The binder, a nanobody, covers a stretch of β-strands on a DUF6156 family protein from Methylovulum, where aromatic and aliphatic side chains lie among charged ones. All structures and binding outcomes here come from computation rather than experiment.

Target sequence: MNDKPLMNDTTARYFLSYSSVKLPLKLVNEITEADLNYRNFYYRGYYDAAGQLLHCQKIVYNEEASEHHYRYDENGMLVWAQISEDDEVREIDL

Starting nanobody: DVQLQASGGGSVQAGGSLRLSCVASQNISDFPNMGWYRQVPGSQRERVALIFDDKTIYAGSVEGRFTISRDNAKNSIYLQMNNLKPEDSAVYYCRAINKGIYWGQGTQVTVSS

The two are predicted to dock like this:
Amino acid sequence: MNDKPLMNDTTARYFLSYSSVKLPLKLVNEITEADLNYRNFYYRGYYDAAGQLLHCQKIVYNEEASEHHYRYDENGMLVWAQISEDDEVREIDL
Amino acid sequence: DVQLQASGGGSVQAGGSLRLSCVASQNISDFPNMGWYRQVPGSQRERVALIFDDKTIYAGSVEGRFTISRDNAKNSIYLQMNNLKPEDSAVYYCRAINKGIYWGQGTQVTVSS
């Protein structure tokens, strides 16, 4: 009957891996937050209302190993990515 | 080199509010990715809030209580912290990312019960 209260701007989803060789990453093998209790490696992803991946983190032993941020044009095409890993940043224009 | 100066920490009782500020030495419109992190001694630094373009993301533990904002004219981002709890006690750091990753000095927040 009652739906959950209004969510904040973005709700996290959790995944075991990704399947794409190109950007944006395609996160796969979705798990629940409860499943994280025995996982040392996973991805945390944040999607917009259109289902496009806006941001994700790779988590390794409870630490952020990398993070990705994506921008899309009005047709849903990826036009920009920012990737931070090992204190280095790559920005990619598409 | 980019410098970030965080301020606004202090001591407050549970249920209180504080507003943190982070002033950048460069125009913050050049930083698409800015945020707040916190660290308790002996623990890893955790992300509290992120602002990326027009999107904001919060840690679940602060959702609905904290608000990140940016003011390009003042070269600043802010963290409004409401309904503070003792578990929010930590050193708070601001971070900015463009072609590099830059961290501010910490500002201590102490919430007493």
């Amino acid at each position: 009957m009652n739906d959950k209260p209004l969510m904040n701007d973005t709700t996290a989803r959790y995944f075991l891996s990704y399947s794409s060789v190109k950007l944006p990453l395609k996160l796969v093998n979705e798990i629940t937050e409860a499943d994280l209790n025995y996982r040392n490696f996973y991805y945390r992803g944040y999607y917009d209302a259109a289902g496009q991946l806006l941001h994700c983190q790779k988590i390794v032993y409870n630490e952020e190993a990398s993070e990705h941020h994506y921008r899309y044009d009005e047709n849903g095409m990826l036009v920009w990515a920012q990737i931070s890993e090992d204190d280095e940043v790559r920005e990619i224009d598409l | 080199d980019v410098q970030l100066q965080a301020s606004g920490g202090g001591s407050v009782q549970a249920g209180g509010s504080l507003r943190l500020s982070c002033v950048a030495s460069q125009n913050i419109s050049d930083f698409p990715n800015m945020g707040w992190y916190r660290q308790v001694p002996g623990s890893q630094r955790e992300r509290v809030a992120l602002i990326f373009d027009d999107k904001t993301i919060y840690a679940g533990s602060v959702e609905g209580r904290f608000t990140i904002s940016r003011d390009n004219a003042k070269n600043s981002i802010y963290l409004q912290m409401n309904n503070l709890k003792p578990e929010d006690s930590a050193v708070y750091y601001c971070r900015a990312i463009n072609k590099g990753i830059y961290w501010g000095q910490g500002t201590q927040v102490t919430v007493s019960s």

Numbering is sequential along each chain, not an antibody scheme. At the outset, the binder's CDR1 meets the target's His69, Trp80 and Gln82, while CDR2 lies across Tyr46, Leu54, His55, His69, Arg71 and Trp80. CDR3 reaches the target's Glu67, Gln82, Asp87 and Val89, and the framework adds polar contacts with His55, Glu63 and Glu67. This starting design is our initial running best.

We begin with I57L in CDR2, where the binder's Ile57 rests on the target's Tyr46 and His55. With this edit, the complex is predicted to form less readily. Leucine keeps Tyr46 but trades His55 for Asn8, which suggests that the position of the side-chain branch matters.

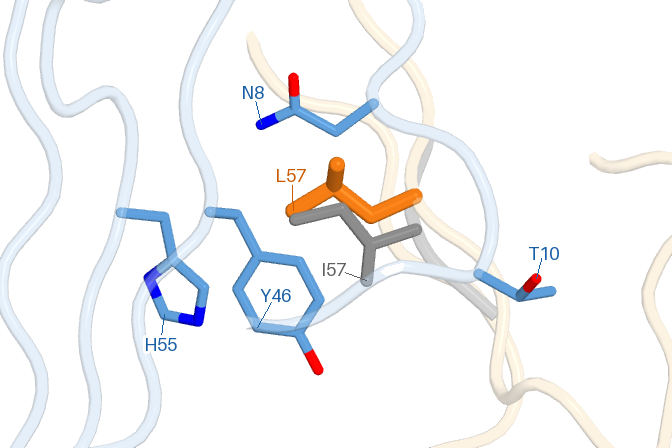
I57L near the target's Asn8, Tyr46 and His55, with the old side chain gray, the new one orange and target residues blue. Each close-up shows one of several predicted models, with close polar atoms joined by dashes; the text goes by what most predictions agree on, which may be fewer bonds.

I57L+R95N repeats that swap and also replaces CDR3's Arg95, which forms a salt bridge with the target's Glu67. The takeaway is that predicted binding deteriorates sharply, with no reliable docking arrangement. Since I57L alone costs less, losing the positive charge probably adds to the damage.

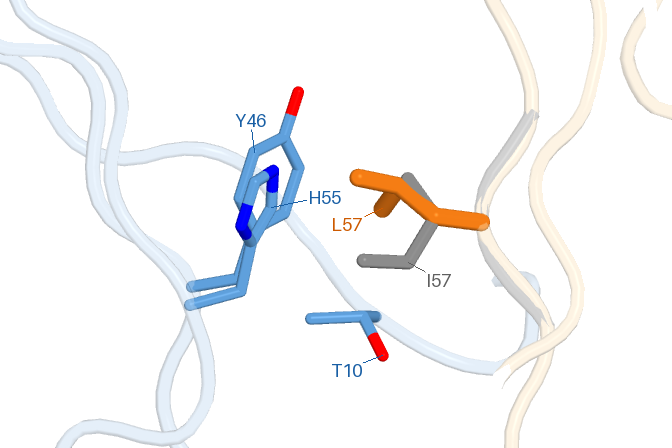
I57L laid onto the earlier pose, beside the target's Thr10, Tyr46 and His55.

In N33L+K99V, the binder gives up Asn33, which hydrogen-bonds to the target's His69 and Gln82, and Lys99, which only grazes Val89 and Glu91. The modelled hold is far looser, and the binder's placement becomes uncertain. Leucine cannot make those hydrogen bonds, a plausible cause, though either edit could be responsible.

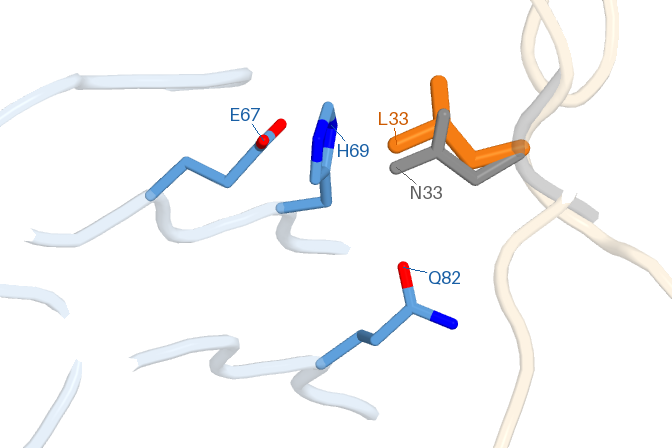
N33L laid onto the earlier pose, with the target's Glu67, His69 and Gln82.

K55I changes a CDR2 lysine that leans against the target's Leu54. The complex is expected to form more readily, and this design becomes the running best. Isoleucine keeps Leu54 and adds the target's Met7, although the binder's Asp53 stops packing against Arg71. A nonpolar side chain probably suits these greasy neighbours better than a charged one.

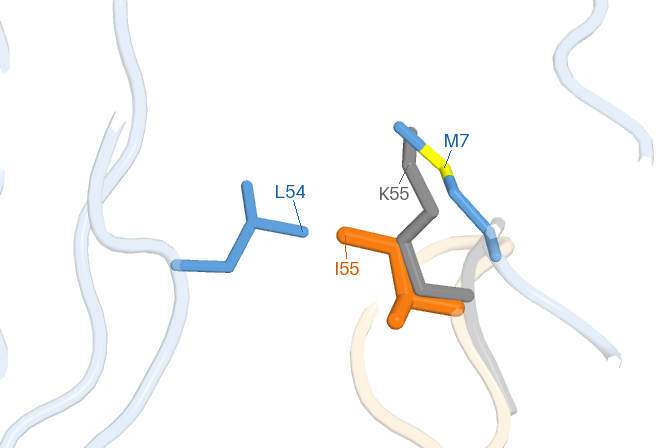
K55I with the target's Met7 and Leu54.

P32L+D53S alters CDR1's Pro32, which sits on the target's Trp80, and CDR2's Asp53, which pairs with Arg71. Predicted binding deteriorates. Leucine still reaches Trp80, but serine hardly meets Arg71, and the binder's Arg47 loses a hydrogen bond to the target's Gln57. The missing salt bridge is the likeliest cost, though it is not tested alone.

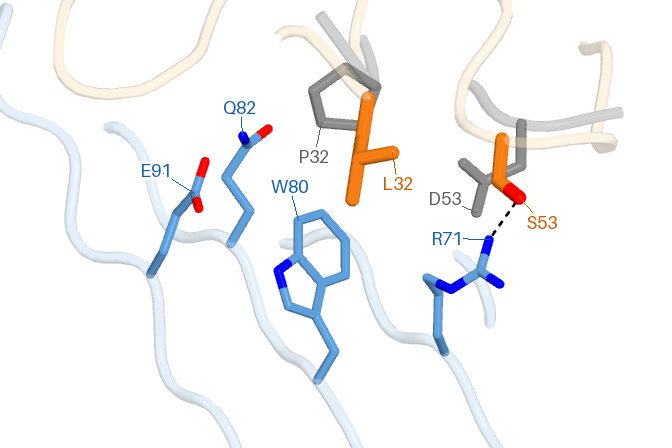
P32L+D53S among the target's Arg71, Trp80, Gln82 and Glu91.

P32D puts an acid in place of that same proline on the target's Trp80. The computed hold is much looser, with no trustworthy pose to inspect. In this sequence, the loop may be unable to accommodate a new charge or the loss of proline's rigidity.

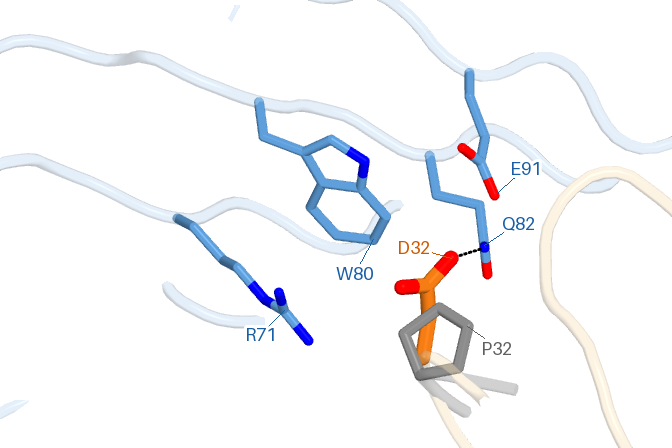
P32D with the target's Arg71, Trp80, Gln82 and Glu91.

I55L+I101L swaps two binder isoleucines, the first touching the target's Met7 and Leu54, the second Asp87 and Val89. The complex should form about as readily, by prediction, so the running best stands. Leu55 contacts the target's Thr10 and Leu54, while Leu101 keeps only Val89. Each retains a hydrophobic partner, which may be enough.

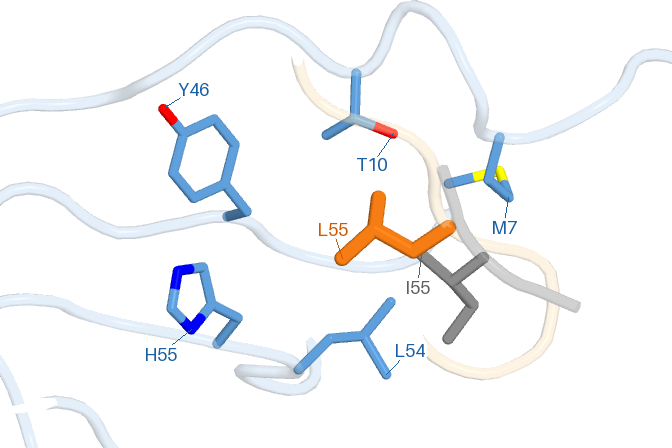
I55L beside the target's Met7, Thr10 and Leu54.

F52Y+T56D edits CDR2 at Phe52, which lies against the target's His69, and at Thr56, which just brushes Met7 and Asn8. Here predicted binding falls steeply, and no dependable complex emerges. The added hydroxyl or the new charge might be hard to bury, but we cannot separate the two.

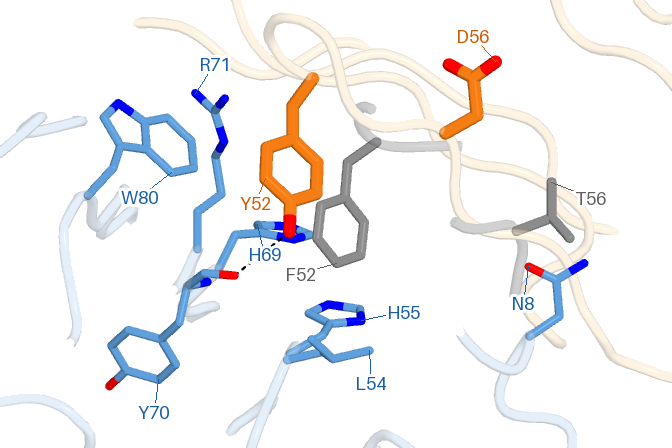
F52Y+T56D near the target's Asn8, His69, Arg71 and Trp80.

N33S+D54N shortens the binder's Asn33, hydrogen-bonded to the target's His69 and Gln82, and neutralises its Asp54, which has no lasting target contact. The modelled hold is tighter, and both edits pass into the running best. Ser33 keeps His69 and releases Gln82, and the binder's Leu50 also leaves His69. Asn54 makes a backbone-to-backbone hydrogen bond with the target's Met7. That link to the N-terminal segment may explain the gain, but neither edit can claim it alone.

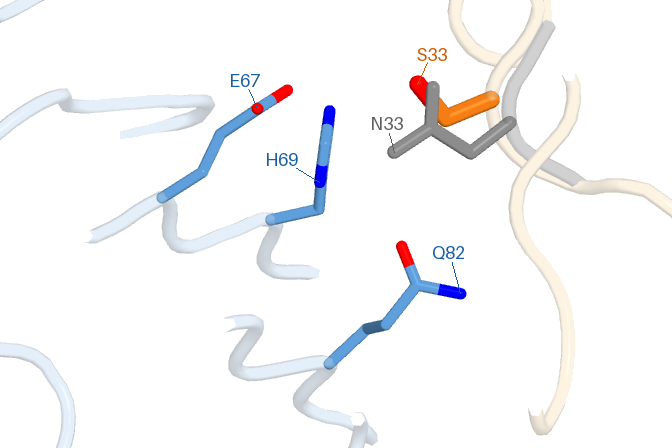
N33S with the target's Glu67, His69 and Gln82.

R95Y removes the binder's Arg95, which now bridges to both Glu64 and Glu67 of the target. The complex is predicted to form far less readily, and its geometry is left in doubt. Tyrosine offers these acids no countercharge. Together with the asparagine variant, this points to a need for positive charge here.

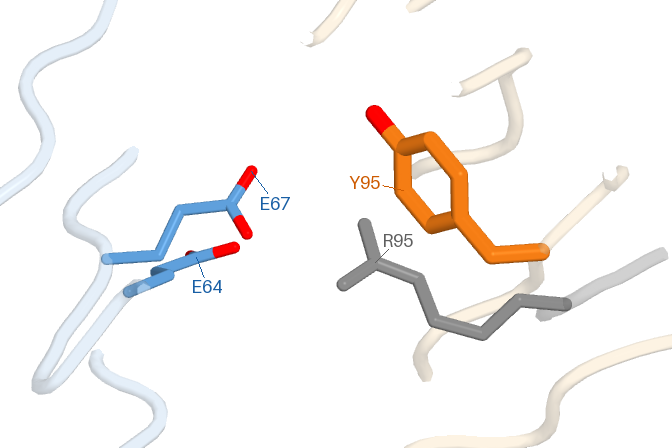
R95Y facing the target's Glu64 and Glu67.

I57L returns on the updated running best, where the binder's Ile57 still touches the target's Tyr46 and His55. Once more, predicted binding deteriorates. This time leucine keeps both partners, and the binder's Gln44 even gains a hydrogen bond to the backbone of the target's Tyr61. The contacts do not explain the loss, so the lost His55 contact seen earlier cannot be the whole story.

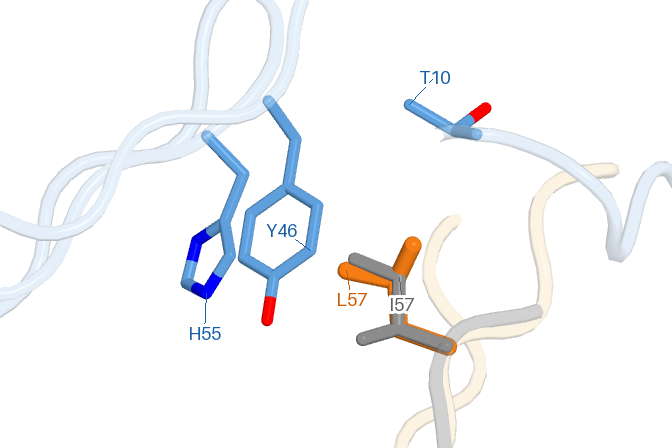
I57L with the target's Thr10, Tyr46 and His55.

I55F places a ring where the binder's Ile55 meets the target's Leu54. The computed hold is neither clearly tighter nor looser, and isoleucine stays. Phenylalanine spreads over the target's Asn8, Asp48 and Leu54, but the binder's Thr56 loses a hydrogen bond to the Met7 backbone. The gain and the loss may cancel.

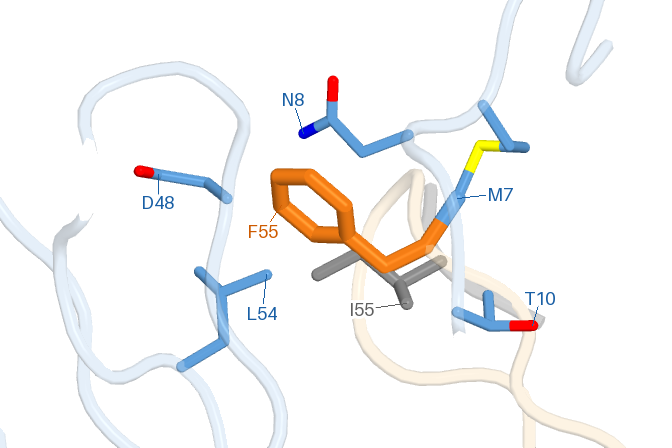
I55F among the target's Asn8, Asp48 and Leu54.

S33Y+L50V enlarges the binder's Ser33, hydrogen-bonded to the target's His69, and trims its Leu50, which contacts His55. The complex is expected to form much less readily, and no convincing arrangement is found. Tyrosine could crowd His69, or valine could fall short of His55; the pair does not tell us which.

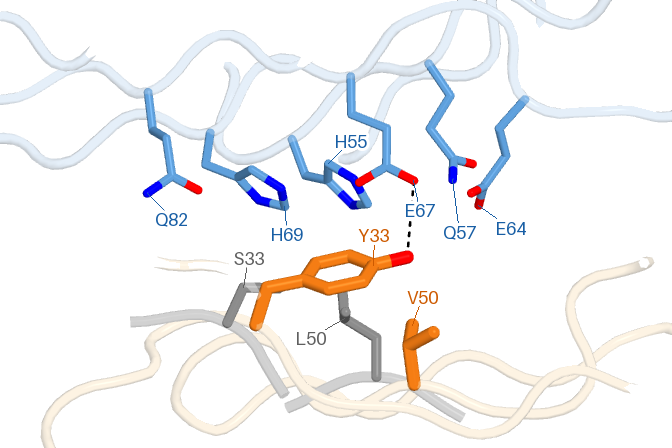
S33Y+L50V near the target's His55, His69 and Gln82.

F52M replaces the binder's Phe52, now nestled against the target's His69, Tyr70 and Trp80. Predicted binding deteriorates badly. Methionine reaches the target's Leu54 and His69 but neither Tyr70 nor Trp80. The binder's Asp53 packs against Arg71 again, yet the hydrogen bonds from Ser33 to His69 and from Thr56 to Met7 disappear. A flat, rigid ring seems to suit this aromatic patch and to steady its neighbours.

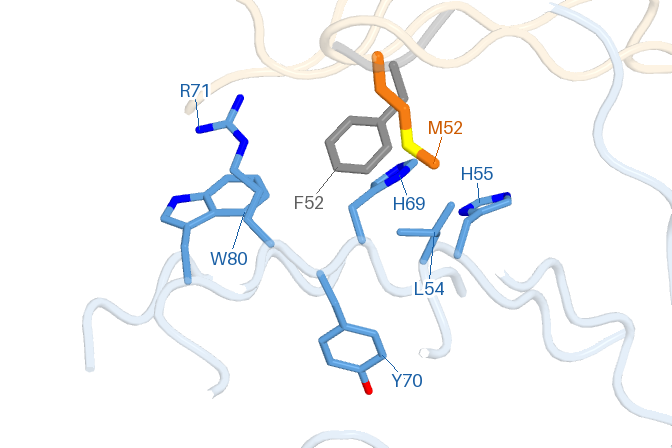
F52M with the target's Leu54, His69, Tyr70 and Trp80.

L50F adds bulk at the binder's Leu50, beside the target's His55. The modelled hold is looser. The ring touches both His55 and His69, but the binder's Ser33 loses His69 and its Ile57 loses His55. Phenylalanine appears to win its contact by displacing others.

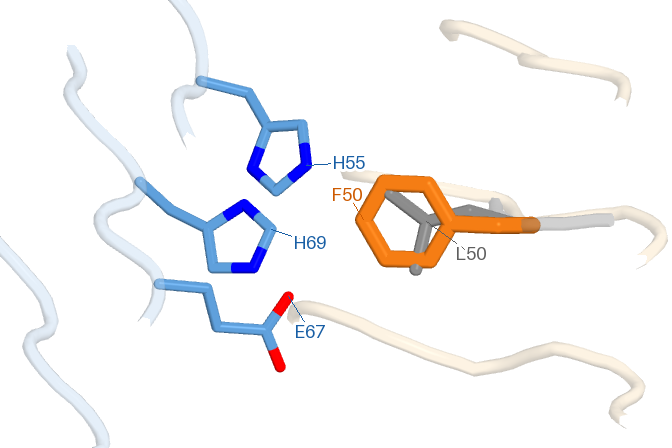
L50F with the target's His55, Glu67 and His69.

P32D comes up again, with the binder's Pro32 still on the target's Trp80. Now the complex is predicted to form more readily, and the edit joins the running best. Asp32 keeps Trp80, forms a salt bridge with Arg71 and hydrogen-bonds to Gln82, despite the like charge of the target's Glu91 nearby. The binder's Ile28, Ser29 and Phe31 also engage the target's Met1, while Ser33 lets go of His69 and Tyr37 loses a hydrogen bond to Glu64.

Only N33S+D54N separates this design from the earlier P32D, so that pair reverses the edit's effect. Perhaps the smaller serine frees Gln82 for the aspartate, or neutralising position 54 makes another acid tolerable.

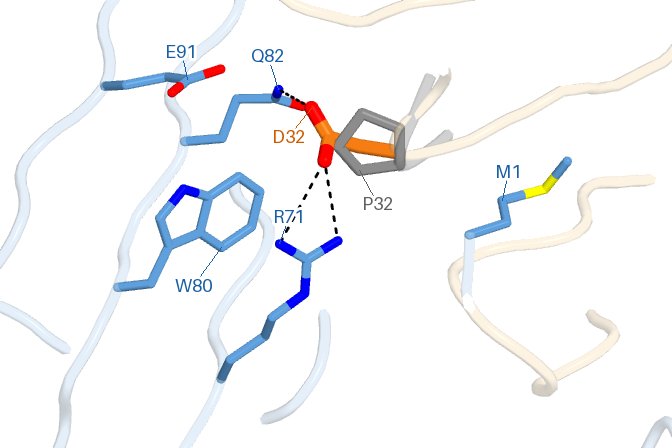
P32D among the target's Met1, Arg71, Trp80, Gln82 and Glu91.

I97P changes CDR3's Ile97, which sits against the target's Val89. Predicted binding drops heavily, leaving no credible pose. Proline lacks a backbone NH and restricts the chain, so it probably distorts the base of the loop as well as shrinking a hydrophobic contact.

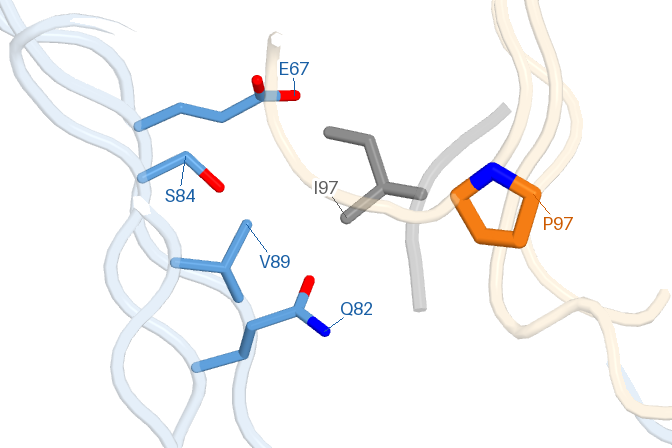
I97P laid onto the earlier pose, near the target's Gln82, Ser84 and Val89.

I57A cuts back the binder's Ile57 where it meets the target's Tyr46 and His55. The computed hold is far looser, and the docking is unresolved. A methyl group presumably cannot fill the space. With leucine also falling short, both the size and the shape of isoleucine seem to count.

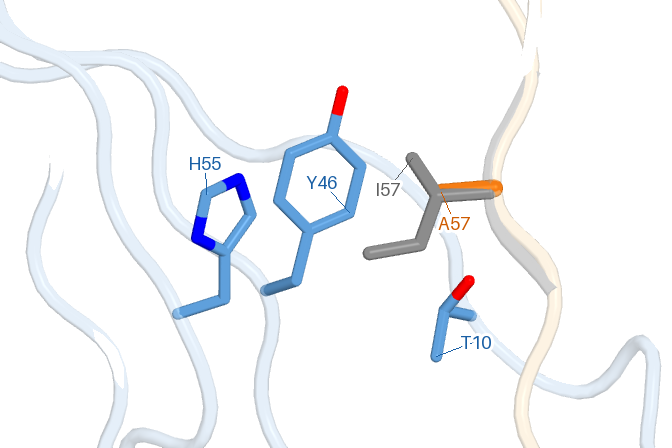
I57A laid onto the earlier pose, with the target's Thr10, Tyr46 and His55.

I55V+T56N alters the binder's Ile55, by now only skimming the target's Met7, Thr10 and Leu54, and its Thr56, which contacts Leu6 and hydrogen-bonds to the Met7 backbone. The complex is expected to form less readily. Valine's contacts remain faint, and Asn56 merely brushes the target's Leu6, Asp9 and Thr10. The binder's Asn54 and Tyr58 also lose contacts with that segment, although Tyr37 regains Glu64. A weakened grip on the N-terminus is the likely cause, with the blame undivided between the edits.

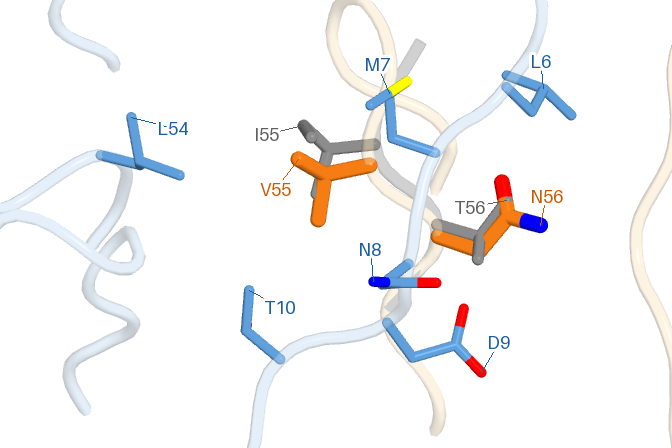
I55V+T56N beside the target's Leu6, Met7, Thr10 and Leu54.

The overall best is therefore P32D+N33S+D54N+K55I, predicted to bind far better than the start and with a confidently modelled interface.

Its sequence: DVQLQASGGGSVQAGGSLRLSCVASQNISDFDSMGWYRQVPGSQRERVALIFDNITIYAGSVEGRFTISRDNAKNSIYLQMNNLKPEDSAVYYCRAINKGIYWGQGTQVTVSS

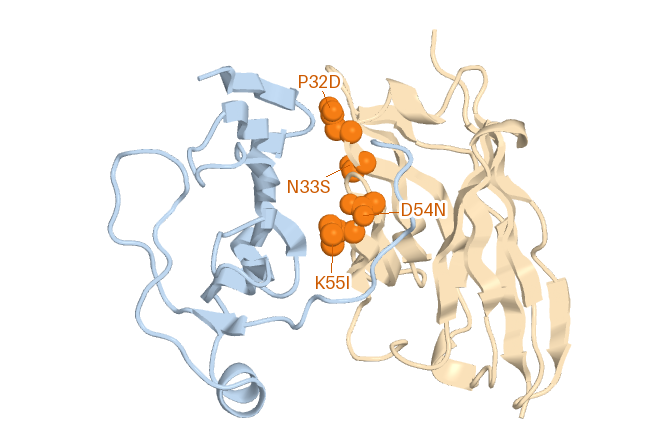
The whole final complex, with the target pale blue, the binder pale orange and side chains that differ from the start as orange spheres.

For this target, the predictions favor complementary charges around a closely fitted nonpolar centre. The binder's Arg95 answers the target's Glu64 and Glu67, with Arg47 also reaching Glu67, while Asp32 and Asp53 pair with the target's Arg71. Asp32 helps only once Ser33 and Asn54 are present. In the centre, the binder does best with a phenylalanine at 52 against the target's His69 and Trp80, a leucine at 50 against His55, and isoleucines at 57 on Tyr46 and His55 and at 97 on Val89.

Position 55 of the binder prefers a hydrophobic side chain to lysine but is relaxed about its shape. The binder's CDR1, Asn54 and Thr56 hold the target's flexible-looking N-terminal segment, largely through backbone hydrogen bonds that appear worth preserving. The predictions argue against neutralising Arg95, removing the ring at 52, shrinking or rebranching Ile57, enlarging Leu50 and putting proline at 97. Large side chains at 33 and replacements for Thr56 also look risky, though both are seen only alongside other edits.